The starting design is a 73-residue minibinder with four helices. It is modelled with its second, third and fourth helices against its target, a rubrerythrin diiron-binding domain-containing protein from Eubacteriales (the sequence here may be just one domain). All structures and outcomes below are computed predictions, with nothing measured in a lab.

Target: MDNNHQIIITKRDRLLRAWENSMELVRDFQNYAQETQDDNNISKVFADYAKEEGTHASKFRELLHECQDKIIGQPYTTEL

Starting binder: GLAELERKMREAREAQRRGASVDEVFRLTREAILLARRLQAVASQGEYRRISDLYTKFLIEIYSPPFWALLFQ

Predicted complex (target, then binder):
């Protein structure tokens, strides 16, 4: 298989990546808040930003579901 | 390759179903995601699309509203 062949990346793929990255940041920031409790200012920023990143993840998931619903509405017959 | 990805996805789903901790489910999910990304980096167009379809279905299932509630408790 020629790995230099063009790979088509869809908006669903972009939303999937954004959603997943946002979820990673939620958990990372939660952990960083615990790991920096010796500095209340830093710890609170991480805790607050974990919640903010959660809202970003939620929006990306919402948009992803809209894309996924359109794909589900199309038949999986191209491989028959 | 794809069979190993599907096994990792099943492991994460099974952990969630049996009530494993948020940390354990998240770690298993992250392992599956990292494998999916490695497979996509060298995939043909057809393989890329198949992995994206599995990955989307998996994340929708795992990162469900109940999991969100546990994550932010």
């Amino acid at each position: 298989m020629d790995n230099n062949h063009q790979i088509i990346i869809t908006k669903r793929d972009r939303l999937l990546r954004a959603w997943e990255n946002s979820m990673e940041l939620v958990r990372d920031f939660q952990n960083y808040a615990q790991e920096t409790q010796d500095d209340n200012n830093i710890s609170k920023v991480f805790a607050d930003y974990a919640k903010e990143e959660g809202t970003h993840a939620s929006k990306f998931r919402e948009l992803l579901h809209e894309c996924q619903d359109k794909i589900i509405g199309q038949p999986y017959t191209t491989e028959l | 390759g794809l069979a190993e990805l599907e096994r990792k996805m099943r492991e994460a789903r099974e952990a969630q179903r049996r009530g494993a901790s948020v940390d354990e489910v998240f770690r298993l999910t992250r392992e599956a995601i990292l494998l999916a990304r490695r497979l996509q980096a060298v995939a043909s167009q057809g393989e890329y699309r198949r992995i994206s379809d599995l990955y989307t279905k998996f994340l929708i299932e795992i990162y469900s509203p109940p999991f969100w509630a546990l994550l932010f408790q």

Helix 2 supplies much of the charge pairing, with binder D23, R30 and R37 forming salt bridges to target R27, E24 and E20, respectively. Helix 3 runs from the target's N-terminal loop, at I7 and I8, toward target L16 and W19. Helix 4 sets binder W68, L71 and F72 against the surface around target M23 and V26.

Trial 1, L71I, is predicted to be neutral. In helix 4, the leucine rests on target V26 and Q30, whereas isoleucine leans on target M23. Both form a backbone hydrogen bond to target Q30, so the swap seems to trade one modest hydrophobic contact for another. Like any mutation that only ties with the best design so far, it is set aside.

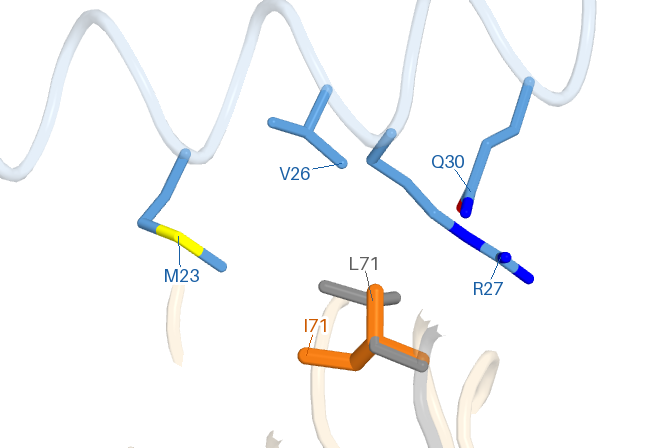
L71I near target M23, V26, R27 and Q30, with the old side chain in gray, the new one in orange and target residues in blue. Only one of the repeated predictions is pictured each time, with dashes for its possible hydrogen bonds; the discussion ignores those that don't recur across predictions.

In trial 2, T56A leaves predicted binding unchanged. This helix 3 position gives up target L64 and Q68 and touches target L16 instead. Binder I60 picks up the contact with target L64, which may make up for the smaller side chain.

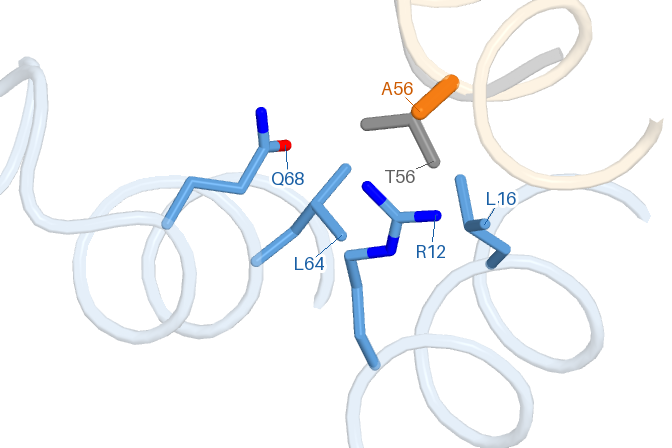
T56A with target R12, L16, L64 and Q68.

Trial 3 is D53V, and computed binding goes down. The aspartate in helix 3 forms a salt bridge with target R12. Valine has no charge to offer and meets target T78 instead, while binder T56 loses target L64 and Q68. The new packing is apparently a poor substitute for the ion pair, and D53 stays.

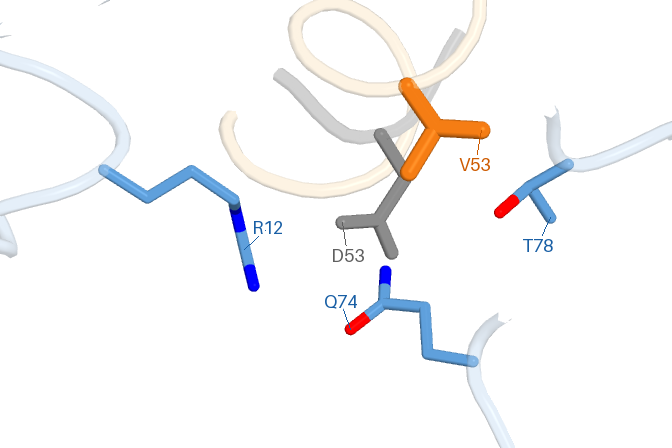
D53V with target R12, Q74 and T78.

With Q45I in trial 4, the modelled interface deteriorates. Glutamine, early in helix 3, lies against target I7 and I8 and hydrogen-bonds to the latter's backbone, something an isoleucine side chain cannot do. That is only a possible cause, because the mutant cannot be placed reliably on the target. Q45 is retained.

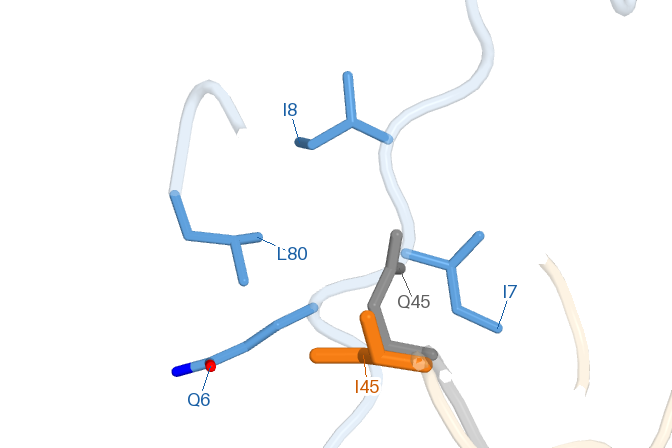
Q45I with target Q6, I7, I8 and L80.

Predicted affinity holds steady for R30H in trial 5. The helix 2 arginine forms salt bridges with target E24 and D28, while histidine keeps only E24, through packing and a hydrogen bond. A polar contact may be enough here, but with no gain the arginine remains.

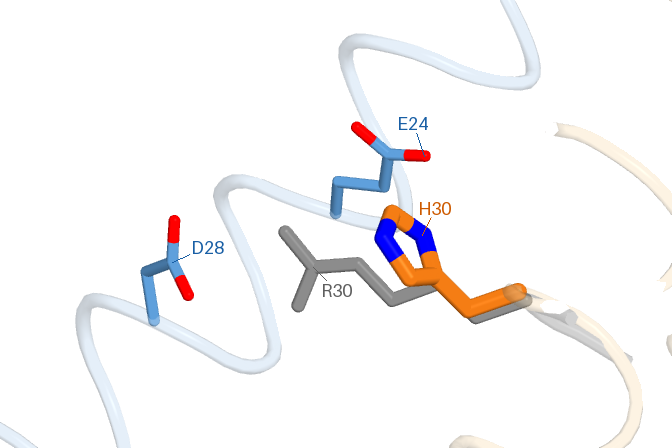
R30H with target E24 and D28.

Trial 6 makes W68M, and the modelled interface improves. Tryptophan in helix 4 covers target M23, G54, A57 and S58. Methionine keeps target M23 and A57 and reaches target W19 and R61. Its neighbors adjust too: binder I60 and P65 both engage target R61, and binder F72 gains target M23 while losing target K51. A slim, flexible side chain plausibly lets this end of the binder settle better than a rigid double ring does. W68M is carried forward.

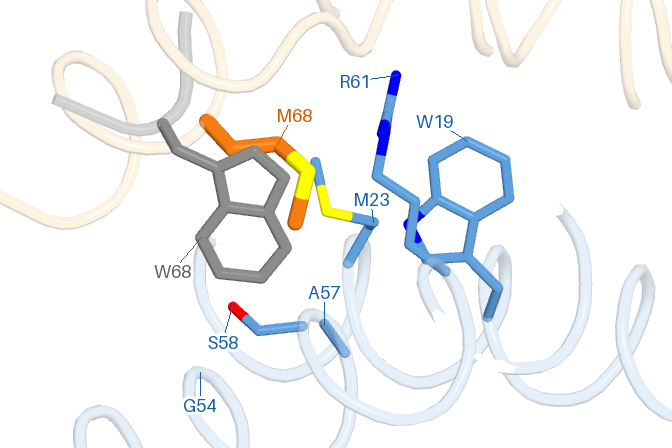
W68M among target W19, M23, G54, A57, S58 and R61.

Added to that design in trial 7, I60F is predicted to be neutral. Isoleucine, late in helix 3, touches target W19 and H65, and the larger ring also lies against target R61 and L64. However, binder M68 loses target W19 and A57, and binder P65 loses target R61. The gains and losses may simply cancel, and I60 stays.

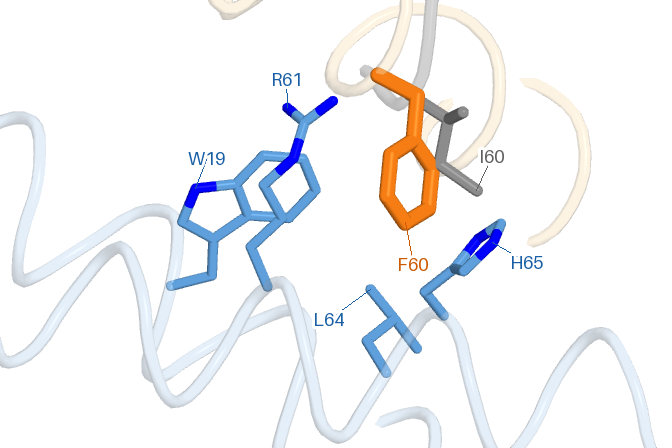
I60F with target W19, R61, L64 and H65.

S64H, in trial 8, makes no real difference to computed binding. The position lies in the loop between binder helices 3 and 4, where serine and histidine alike only graze target R61. The ring finds no new partner and is not kept.

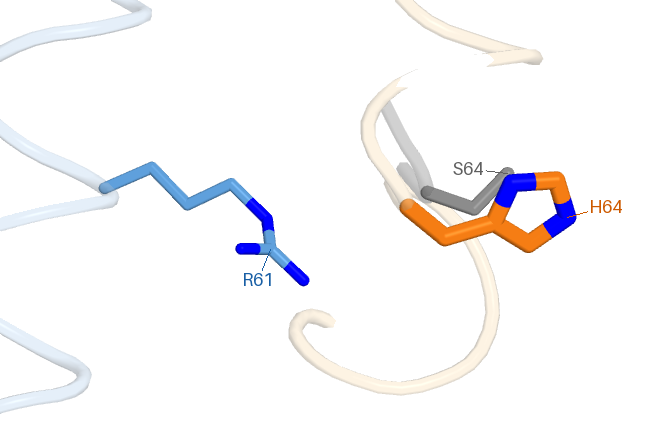
S64H beside target R61.

In trial 9, predicted affinity falls with L71Y. Tyrosine preserves the backbone hydrogen bond to target Q30, adds packing against target M23, V26 and R27, and hydrogen-bonds to the backbone of that methionine. Meanwhile, binder I60 loses its backbone hydrogen bond to target R61, and binder M68 slips off target W19 and A57. The bulky ring may disturb the seating of helix 4, although I60F cost M68 the same contacts without a penalty, so those losses are not a full explanation. Leucine remains.

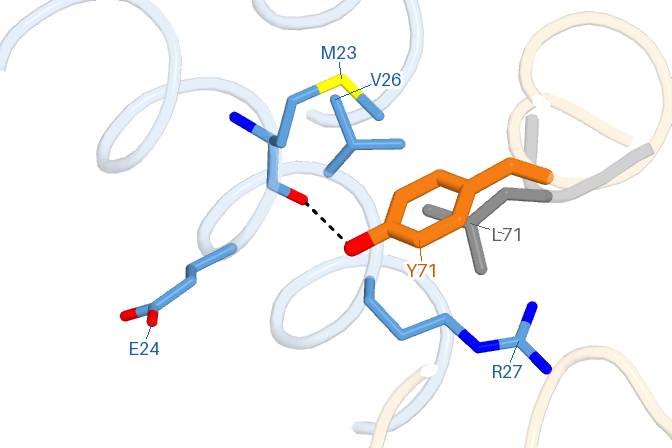
L71Y with target M23, E24, V26 and R27.

Trial 10, F72P, is predicted to be deleterious. Phenylalanine lies on target M23, V26 and G54, while proline shifts to target V26, Q30, A50 and K51. Binder positions 71 and 72 both lose their backbone hydrogen bonds to target Q30. Proline removes the aromatic surface and constrains the backbone, and either could unsettle the end of helix 4. The mutation is dropped.

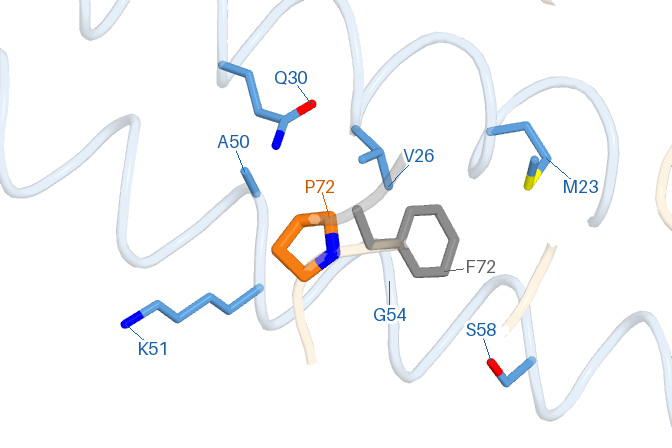
F72P with target M23, V26, Q30, A50, K51 and G54.

Computed binding goes up with L59M in trial 11. Both side chains sit in helix 3 against target L16, W19 and E20, so the direct partners do not explain the difference. Nearby, binder T56 gains a hydrogen bond to target R12 and contact with target L16, while binder I60 lets go of target W19 and R61. Unbranched methionine may follow the shape of the same patch more comfortably. The best design so far is now L59M/W68M.

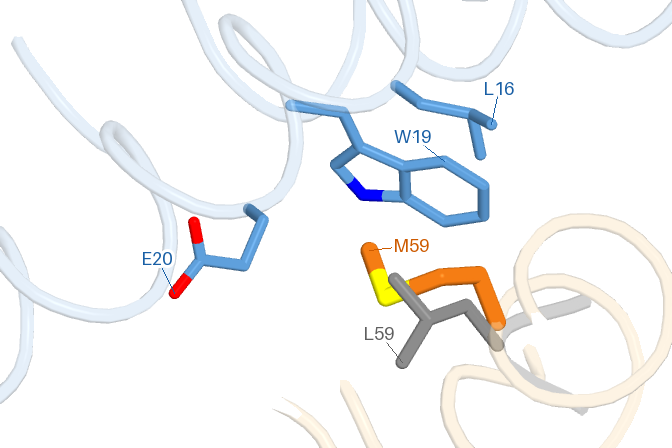
L59M against target L16, W19 and E20.

Trial 12 puts I60F on this new background, and predicted binding is unchanged. Isoleucine now contacts target L64 and H65, to which phenylalanine adds target W19 and R61. Binder T56, though, loses its hold on target R12. Once more the ring's wider reach seems to be offset elsewhere, and it is left out.

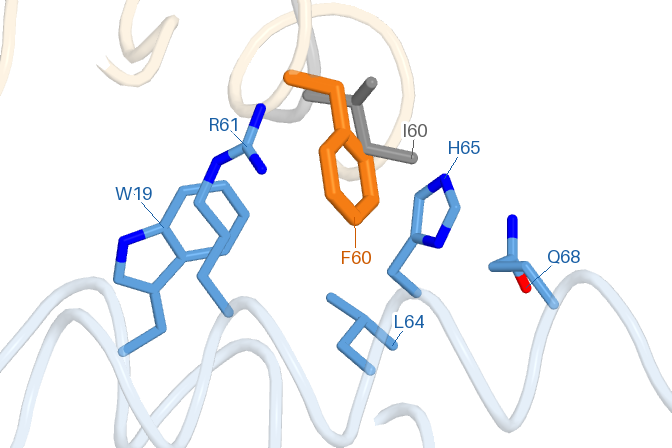
I60F with target W19, R61, L64, H65 and Q68.

E6R, in trial 13, leaves predicted affinity about where it was. Neither side chain has a lasting contact with the target from this spot in helix 1, which is probably why even a charge reversal matters so little. E6 stays.

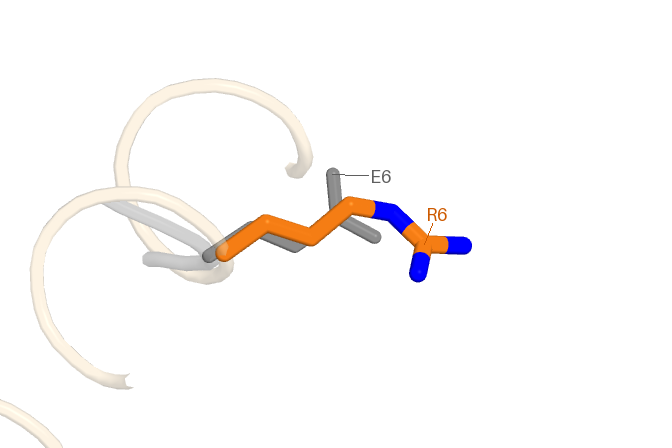
E6R, with no target residue near enough to draw.

Trial 14 returns to L71I, and the modelled interface is no better or worse. In this background, both isomers touch target M23 and R27 and keep the backbone hydrogen bond to target Q30. Moving the branch point appears to matter little, and leucine is retained.

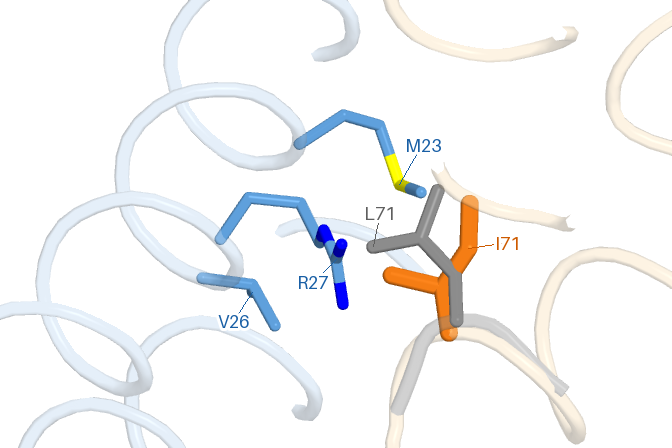
L71I with target M23, V26 and R27.

In trial 15, Y55T is predicted to be beneficial. Tyrosine and threonine both rest on target L16 from helix 3, and no new contact appears. Binder T56 even loses its hydrogen bond to target R12 and its contact with target L16, so the contacts do not account for the gain. Perhaps a compact side chain covers that leucine without a large ring needing room. Y55T joins the best design so far.

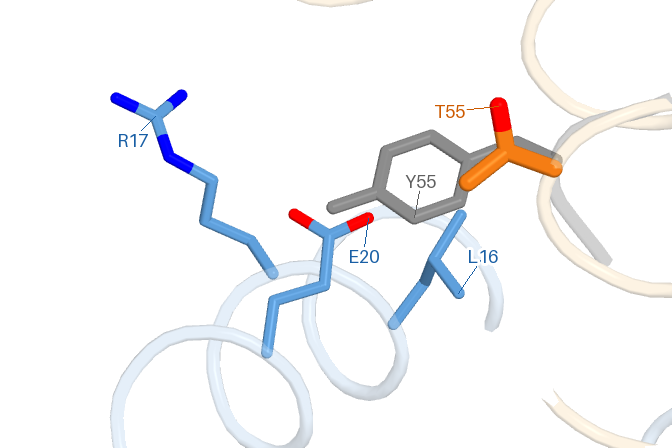
Y55T with target L16, R17 and E20.

Computed binding stays level with S44Y in trial 16. From the loop before helix 3, serine only brushes target I7, and the much larger tyrosine does no more. The added surface seems to go unused, so serine remains.

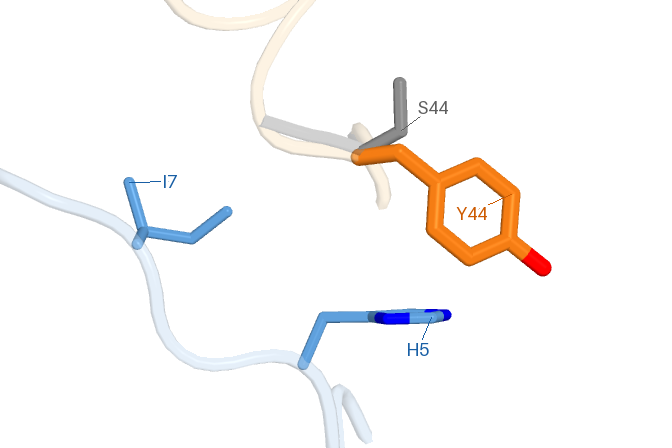
S44Y near target H5 and I7.

Trial 17 is I60Q, and predicted binding is unchanged. Isoleucine packs against target L64 and H65, whereas glutamine lies on target W19 and H65 and hydrogen-bonds to target H65 and Q68. Further along helix 3, binder R49 and S52 lose hydrogen bonds to target I8 and R12, respectively. The polar gains may be balanced by these losses, and the mutation is not adopted.

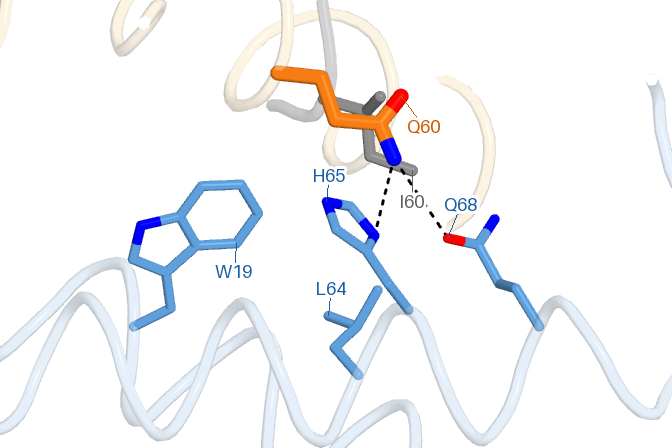
I60Q with target W19, L64, H65 and Q68.

L71V, in trial 18, is predicted to be neutral. Despite being a carbon smaller, valine keeps the contacts with target M23 and R27 and the backbone hydrogen bond to target Q30. A small aliphatic group seems sufficient but offers no advantage, so L71 stays.

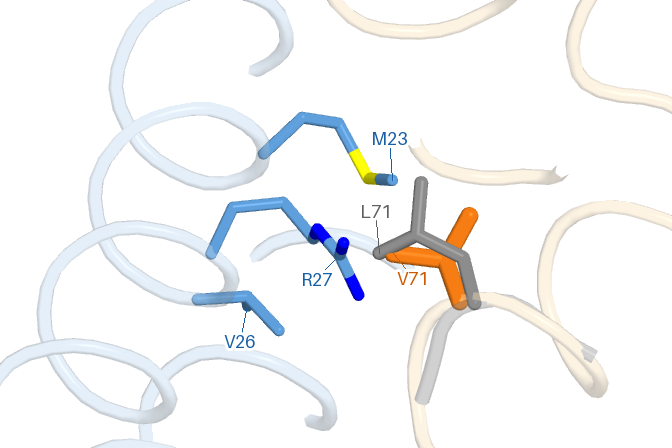
L71V with target M23, V26 and R27.

The best design overall is Y55T/L59M/W68M. Its predicted binding is far better than that of the start, and its interface is modelled with confidence.

Final binder: GLAELERKMREAREAQRRGASVDEVFRLTREAILLARRLQAVASQGEYRRISDLTTKFMIEIYSPPFMALLFQ

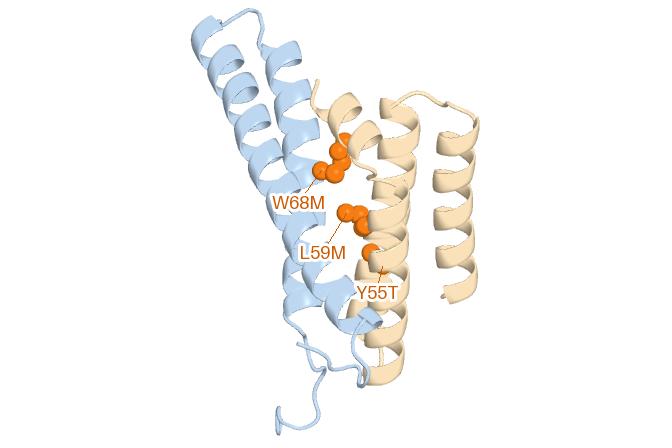
The whole final complex, with the target in pale blue, the binder in pale orange and the side chains changed by Y55T/L59M/W68M as orange spheres.

Against this target, the predictions favor fit over bulk along the hydrophobic stretch formed by target L16, W19 and M23. They prefer flexible methionine at binder positions 59 and 68, and compact threonine over tyrosine at 55. At the end of helix 4, they favor phenylalanine over proline at 72 and accept leucine, isoleucine or valine at 71, with the backbone hydrogen-bonded to target Q30.

Among the polar contacts, they favor keeping binder D53 opposite target R12 and binder Q45 against target I7 and I8. Binder D23, R37 and R49 supply further salt bridges in the model, and binder F26 and Y63 help cover target M23, though none of these was varied. Binder positions 30 and 60 touch the target yet tolerate the alternatives tried, while the mutations at the peripheral or distant positions 6, 44 and 64 bring nothing.

The changes to avoid, by these predictions, are branched hydrophobic replacements for binder Q45 or D53, a ring as large as tyrosine at 71, and proline at 72. A side chain that touches more of the target does not necessarily raise predicted affinity, so check what its neighbors lose as well.